Interviewer: The target is a phage tail assembly chaperone from Nitrosomonas, possibly just one domain of it: MFKIEQQKTVIWPVPVSIPRDGGRITRSTFDAEFELLPQNEFTAIYQQDGGNDEDLLRRVLVGWQGVADPDGDPFDYSEERRELLIGIPYVRTALVSAYLDCSFGKAAARKN

The starting binder is a nanobody, numbered sequentially along its chain: EVQLVESGGGLVQAGGSLRLSCVASGITVAGRPMAWYRQPPGNERDWVATITSGATYYADSVKGRFTVSRDNAKNTLYLQMNSLEPEDTATYYCWDIRNDIWGQGTLVTVSS

Computed backbone of the complex, before any changes:
């Protein structure tokens, strides 16, 4: 039986720099599941009308682990909850940085 | 008609610094998603840095050494390169992501 391989996703660490009073930074890390796009699909995100970093994440962020809500309860992945996370600027920046590093970074190729 | 022209490349010793410029015409660089890529001798084009309306992003190999910025009055994208290493030797290209337009490139050679 011939079986077509699905497009690969990866679990990748997302270091988050959390701004605190007095200009202090707290660092925390969770794991994101990213779908890795071919370059032509990546550029298409930004070519569409008003394409932006949120649209990139809506396309590529397909899961996560190790995220808790403010009460400390697990904040499991859903498309609705993805919208909440990507609406937080320092989380959005961390997610985009992790995706670009995972998809285009030389470090990802060297480490694997 | 969109045109990107890179300049500022040259020969520099390891540990040195160089600033590349990408002058745009036919677009306004302010707020526009743009990137720097480089092609080392040996042929693959590698991602270096991306600037969007919201943030800047860097490949792991250049984090802390390279800075992307723009001068909106001069309609110019910059790449400041510090602590240069021989592995940074490449032709550097700026890229207008939205229109999928590349400049012609500027050569950087880092001698050991």
């Amino acid at each position: 039986m011939f079986k077509i391989e699905q497009q690969k996703t990866v679990i990748w660490p997302v270091p988050v720099s959390i701004p605190r009073d007095g200009g202090r930074i707290t660092r925390s890390t969770f794991d994101a599941e990213f779908e890795l796009l071919p370059q032509n699909e990546f550029t298409a995100i930004y070519q569409q009308d008003g394409g932006n970093d949120e649209d990139l994440l809506r396309r590529v962020l397909v899961g996560w682990q190790g995220v808790a809500d403010p009460d400390g309860d697990p904040f499991d992945y859903s498309e609705e909850r993805r919208e909440l996370l990507i609406g937080i600027p320092y989380v959005r920046t961390a997610l985009v940085s992790a995706y670009l590093d995972c998809s285009f970074g030389k470090a990802a190729a060297r480490k694997n | 008609e969109v045109q990107l022209v890179e300049s500022g490349g040259g020969l520099v010793q390891a540990g040195g610094s160089l600033r590349l410029s990408c002058v745009a015409s036919g677009i306004t660089v302010a707020g526009r998603p743009m990137a720097w890529y480089r092609q080392p001798p040996g042929n693959e084009r590698d991602w270096v840095a991306t600037i969007t309306s919201g943030a800047t992003y860097y490949a792991d190999s250049v984090k802390g050494r390279f800075t992307v910025s723009r001068d909106n009055a001069k309609n110019t994208l910059y790449l400041q390169m510090n602590s240069l290493e021989p592995e940074d030797t490449a032709t550097y290209y700026c890229w207008d992501i939205r229109n999928d337009i590349w400049g012609q490139g500027t050569l950087v050679t880092v001698s050991s």

Designer: All structures and binding changes here are computed predictions, and none is confirmed by measurement.

Interviewer: Assume Tyr57Phe is introduced into the binder's CDR2. Is binding predicted to drop?

Designer: Yes, it is. The ring loses its hydroxyl, but neither the start nor the mutant has a reliable pose, so I can't point to a lost contact.

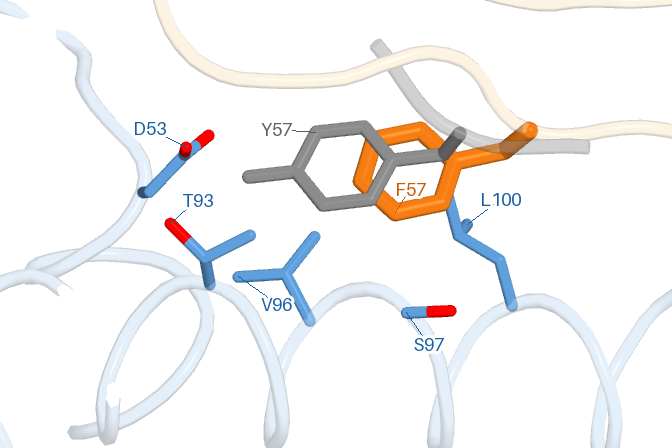
Tyr57Phe with target Asp53, Thr93, Val96, Ser97 and Leu100; in close-ups the old side chain is gray, the new one orange and target residues blue. Each close-up shows one of several predicted models, with close polar atoms joined by dashes; a bond that most other predictions lack is treated as absent in the text.

Interviewer: What happens to affinity with Asp100Tyr, in CDR3?

Designer: Predicted affinity falls. A small acid becomes a large aromatic, and the binder's placement stays uncertain.

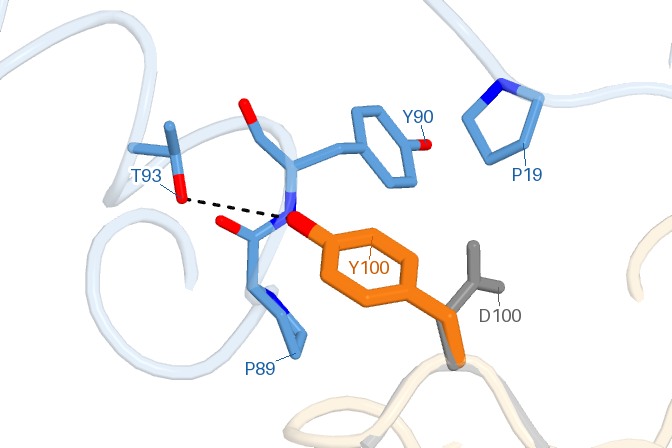
Asp100Tyr with target Pro19, Pro89, Tyr90 and Thr93, the old binder laid onto the new pose.

Interviewer: Is binding diminished in the Tyr57Ile mutant?

Designer: Yes, in the model. A branched hydrocarbon replaces the ring and hydroxyl, again without trustworthy contacts to explain the loss.

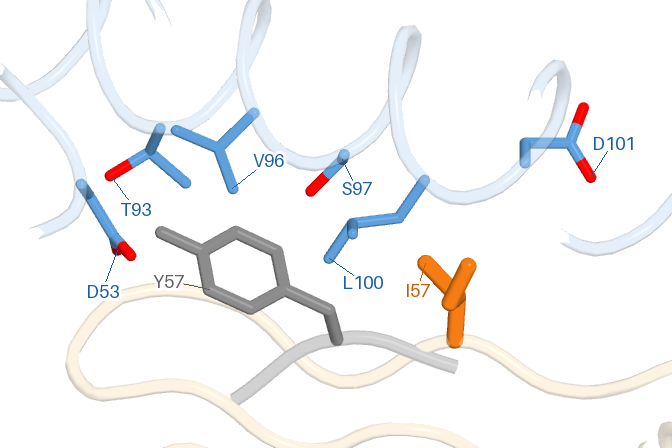
Tyr57Ile with target Asp53, Thr93, Val96, Ser97, Leu100 and Asp101.

Interviewer: Suppose Ile97Val goes into CDR3. Is binding expected to drop?

Designer: Yes, it's expected to. The side chain is just one carbon shorter, and the pose is too uncertain to show why that matters.

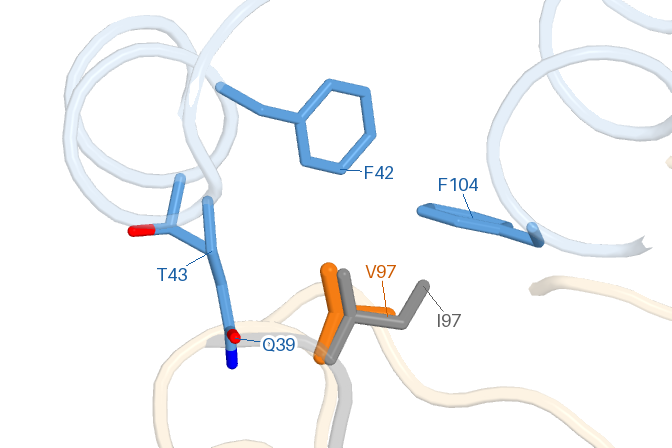
Ile97Val with target Gln39, Phe42, Thr43 and Phe104, the old binder laid onto the new pose.

Interviewer: What do Thr52Asn, Tyr57Glu and Arg98Lys do together?

Designer: Computed affinity falls. CDR2 gains an amide and an acid while CDR3 keeps its positive charge. No clear pose emerges, and their effects can't be separated.

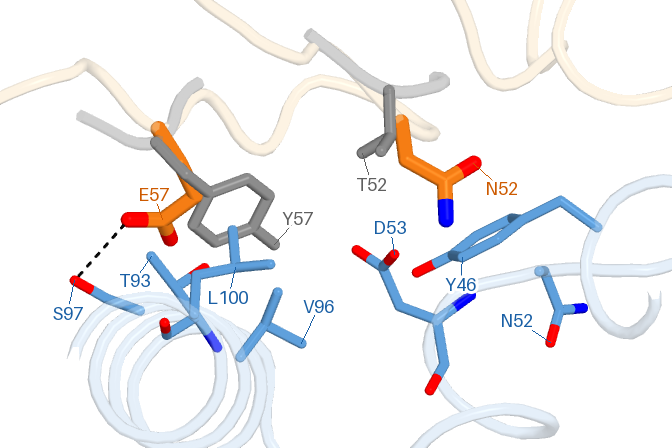
Tyr57Glu and Thr52Asn with target Tyr46, Asn52, Asp53, Thr93, Val96, Ser97 and Leu100.

Interviewer: Is binding diminished by Pro33Ala, Tyr57Asn and Ile97Leu?

Designer: Yes, by prediction. This removes a rigid proline from CDR1 and an aromatic ring from CDR2, and reshapes a CDR3 side chain. The binder still doesn't settle anywhere.

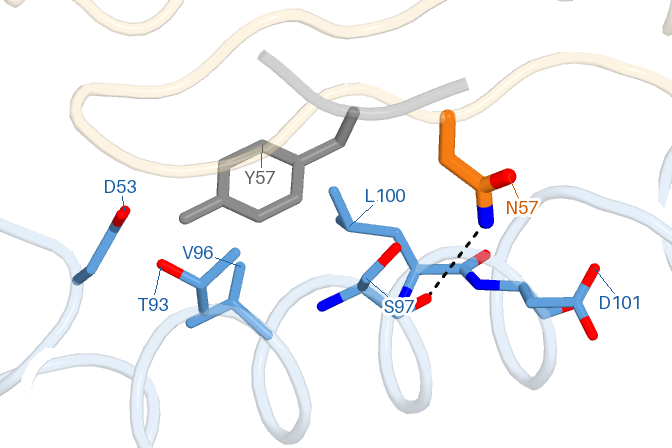
Tyr57Asn with target Asp53, Thr93, Val96, Ser97, Leu100 and Asp101.

Interviewer: Assume Thr52Phe, Ile97Phe and Arg98Lys are combined. Does predicted binding drop?

Designer: Yes, it drops. Two added rings offer more hydrophobic surface, yet the mutant finds no convincing fit.

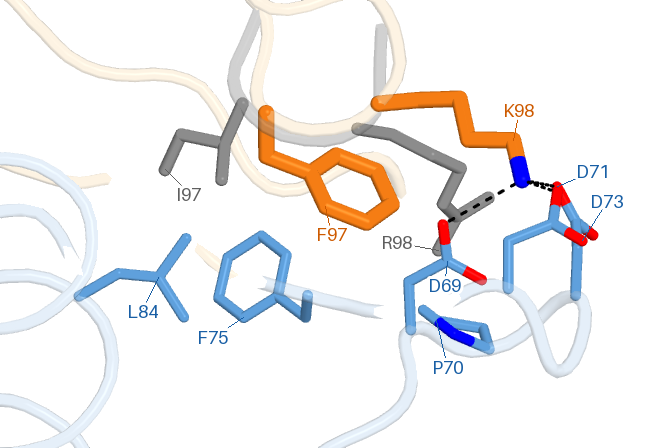
Arg98Lys and Ile97Phe with target Asp69, Pro70, Asp71, Asp73, Phe75 and Leu84, the old binder laid onto the new pose.

Interviewer: What happens with Tyr57Asn plus Asp100Phe?

Designer: Modelled affinity falls. CDR2 loses a ring and CDR3 gains one, with the pose still unresolved. The starting design remains the current lead.

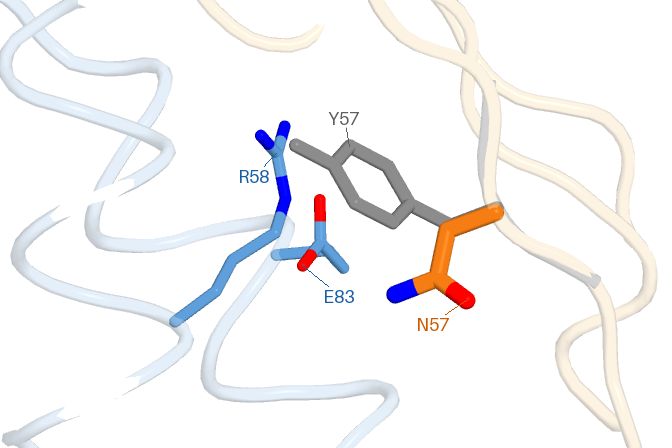
Tyr57Asn with target Arg58 and Glu83, the old binder laid onto the new pose.

Interviewer: Is binding diminished with Ala30Arg and Ala55Gly?

Designer: No, it's predicted to be enhanced, and this becomes the current lead. There is now a credible pose, although Arg30 in CDR1 makes no lasting target contact and Gly55 in CDR2 only grazes target Asp53. Glycine allows backbone shapes that alanine disfavors, so the loop may settle more easily, but neither mutation is tested alone.

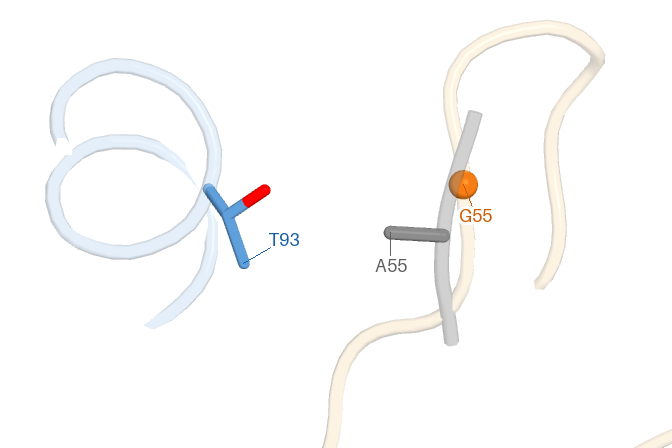
Ala55Gly with target Thr93.

Interviewer: Suppose Thr56Leu, Arg98Lys and Asn99Ser are added to that lead. Is binding predicted to drop?

Designer: No, it's predicted to rise, and all three are carried forward. Binder Arg98 hydrogen-bonds to the backbone of target Tyr46 and rests against target Gln47. Lys98 instead packs against Tyr46, keeping the bond from its own backbone to Gln47. In CDR2, Leu56 gives up threonine's faint touch on target Thr93, and binder position 99 has no steady contact either way. Lysine's hydrocarbon stem may suit the tyrosine, though the gain belongs to the set.

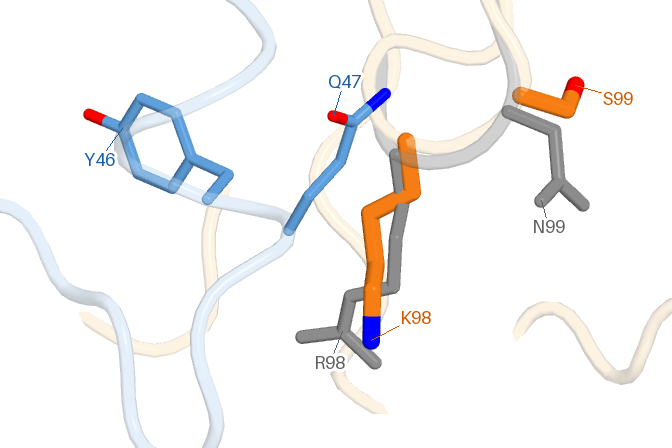
Arg98Lys and Asn99Ser with target Tyr46 and Gln47.

Interviewer: What happens to affinity with Gly54Val, in CDR2?

Designer: It holds roughly steady in the prediction. Glycine just brushes target Asp53, whereas valine packs against it. Hydrocarbon against a charged residue probably earns little, and the current lead keeps Gly54.

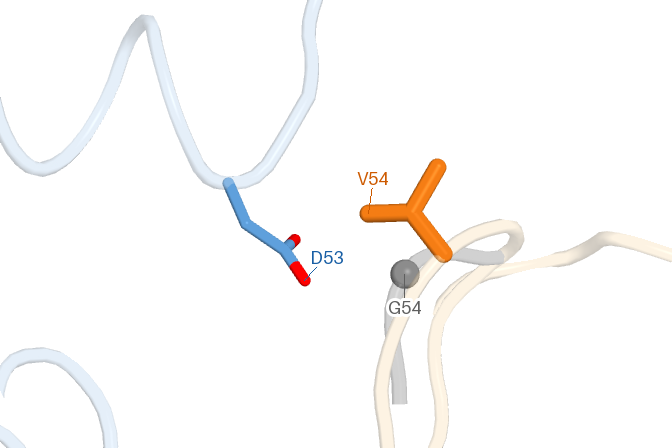
Gly54Val with target Asp53.

Interviewer: Is binding diminished in the Tyr57Lys mutant?

Designer: Yes, greatly, in the model. In the current lead, Tyr57 hydrogen-bonds to target Asp53 and packs against it and the target's helical Thr93, Val96, Ser97 and Leu100. With lysine, the pose becomes unreliable. It could in principle pair with the acid, but a thin, charged chain probably can't cover that partly hydrophobic patch as a ring does.

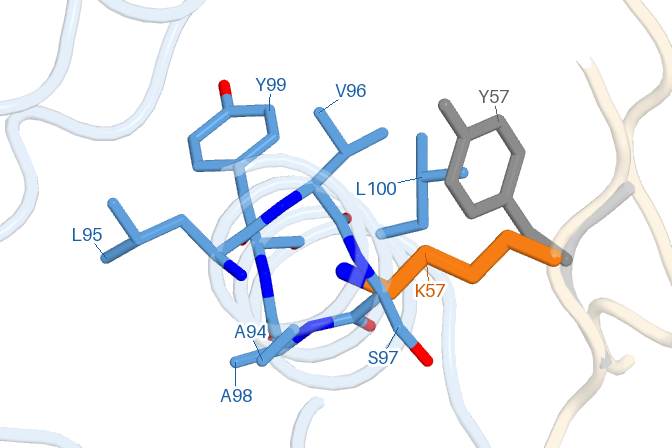
Tyr57Lys laid onto the earlier design's pose, with target Ala94 through Leu100.

Interviewer: Assume Asp100Phe is introduced alone. Is binding expected to drop?

Designer: Yes, it's expected to drop steeply. Binder Asp100 hydrogen-bonds to target Gln39. Phenylalanine's side chain can't do that, and the mutant has no dependable pose. This polar spot seems a poor home for a bulky ring.

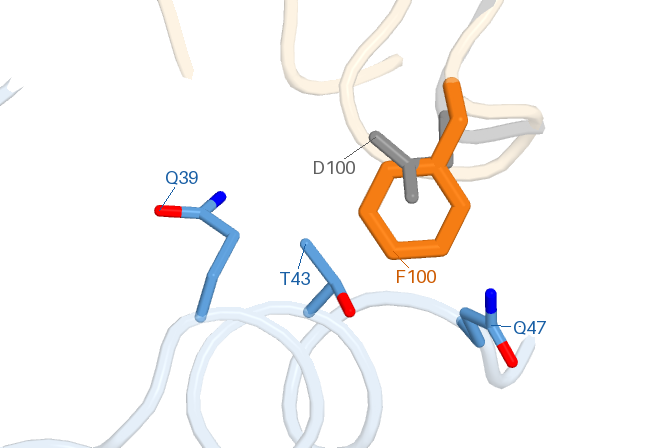
Asp100Phe with target Gln39, Thr43 and Gln47.

Interviewer: What does Lys98Thr do to affinity?

Designer: Predicted affinity falls sharply. Threonine keeps the backbone hydrogen bond to target Gln47 and packs against that residue, but the contact with target Tyr46 goes. Neighboring binder Ile97 loses its hold on Tyr46 too. Lysine and arginine both reach that tyrosine, so length probably matters here, although the lost charge may contribute.

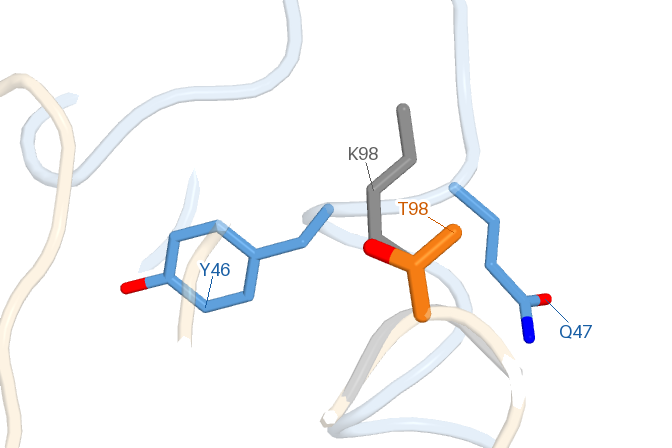
Lys98Thr with target Tyr46 and Gln47.

Interviewer: Is binding diminished by Asp100Asn?

Designer: No, it's predicted to be about the same. Asparagine is similar in size and keeps the hydrogen bond to target Gln39, which suggests that this contact doesn't need a charge. The current lead stays as it is.

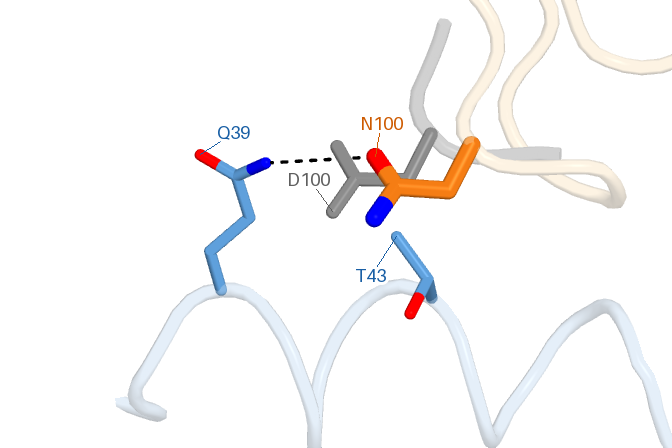
Asp100Asn with target Gln39 and Thr43.

Interviewer: Suppose we introduce Tyr57Arg. Does modelled binding drop?

Designer: Yes, a long way, and the pose is no longer trustworthy. Arginine has a flat end and donates hydrogen bonds, but it apparently can't replace tyrosine's combination of a bond to target Asp53 and a ring against the helix.

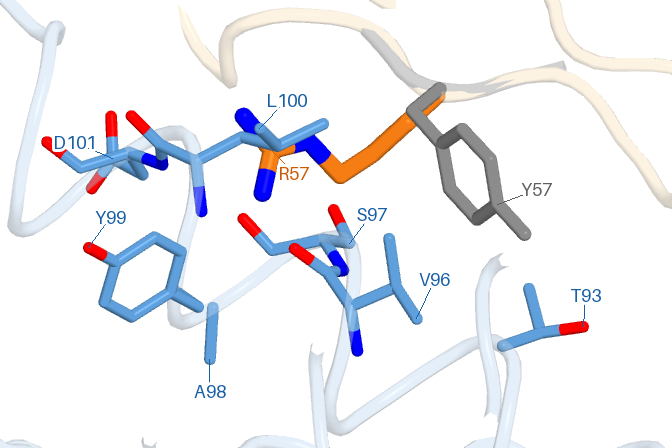
Tyr57Arg laid onto the earlier design's pose, with target Thr93 and Val96 through Asp101.

Interviewer: What happens with Thr50Trp and Tyr57Asn together?

Designer: Computed affinity falls a great deal. Binder Thr50 and Tyr57, both in CDR2, pack against target Leu100, and the mutant has no clear pose. Tryptophan may crowd that leucine, and asparagine may be too small to cover the helix. Either could be responsible.

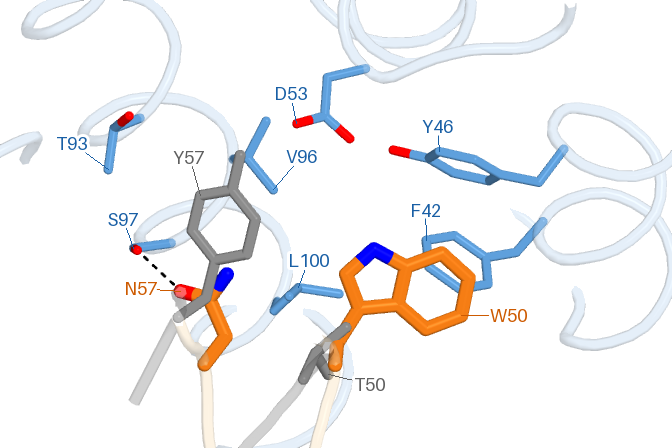
Tyr57Asn and Thr50Trp with target Phe42, Tyr46, Asp53, Thr93, Val96, Ser97 and Leu100.

Interviewer: Is binding diminished in the Asp100Glu mutant?

Designer: No, the model has it enhanced, and this becomes the current lead. Aspartate's hydrogen bond to target Gln39 gives way to bonds from glutamate to target Thr43 and Gln47, plus packing against Thr43. The extra carbon seems to bring polar partners farther along the helix within reach. The gain comes even though binder Thr52 stops packing against target Tyr46.

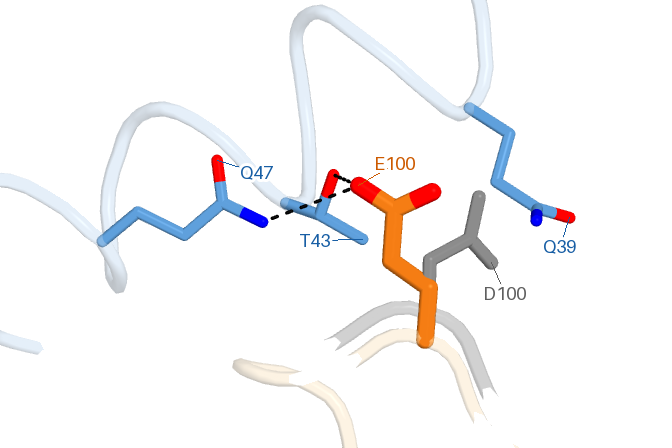
Asp100Glu with target Gln39, Thr43 and Gln47.

Interviewer: Assume Arg30Ser, Lys98Arg and Glu100Asn are introduced together. Is binding predicted to drop?

Designer: Yes, heavily. Binder position 30 has no steady target contact before or after. Arg98 keeps the backbone bond to target Gln47 but trades packing against target Tyr46 for a bond to that tyrosine's backbone. Asn100 bonds to target Gln39, giving up Thr43 and Gln47. The CDR3 changes are plausible causes, but I can't divide the loss among the three mutations.

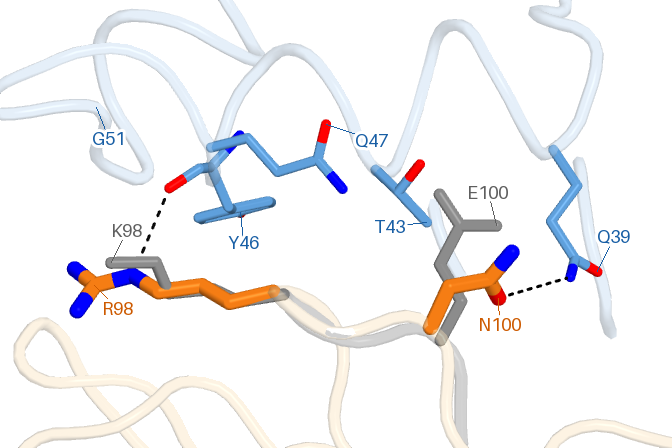
Lys98Arg and Glu100Asn with target Gln39, Thr43, Tyr46, Gln47 and Gly51.

Interviewer: Which design is best overall?

Designer: The one carrying Ala30Arg, Ala55Gly, Thr56Leu, Arg98Lys, Asn99Ser and Asp100Glu. It has a confidently modelled interface and is predicted to bind far better than the start.

Its sequence is: EVQLVESGGGLVQAGGSLRLSCVASGITVRGRPMAWYRQPPGNERDWVATITSGGLYYADSVKGRFTVSRDNAKNTLYLQMNSLEPEDTATYYCWDIKSEIWGQGTLVTVSS

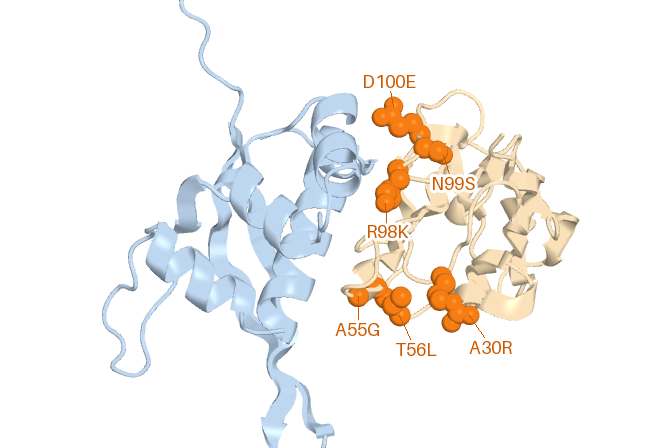
The whole final complex, with the target pale blue, the binder pale orange and side chains that differ from the start as orange spheres.

Interviewer: What does this target want from a binder?

Designer: The predictions favor covering a mostly helical surface with hydrophobic packing and well-placed hydrogen bonds. In CDR2, they favor Tyr57, which both bonds to target Asp53 and covers target Thr93, Val96, Ser97 and Leu100. Binder Thr52 also bonds to Asp53, and Thr50 sits against Leu100.

In CDR3, they favor a long side chain such as Lys98 against target Tyr46, and a polar one with the reach of Glu100 for target Thr43 and Gln47. Binder Trp95 and Ile97 pack against target Phe42 and Thr43, while Ile97 and CDR1's Pro33 also meet Tyr46.

The framework contributes too: binder Trp47 packs against target Leu100, Asp101 and Phe104, and binder Tyr37 against Phe104. Those two and Trp95 are never mutated, so their importance is inferred from contacts alone. Binder Arg38 and Asp60 lie near like charges, target Lys106 and Asp101 respectively, at an untested cost.

The predictions argue against replacing binder Tyr57, especially with lysine or arginine, against shortening Lys98 to threonine, and against an aromatic ring at binder position 100.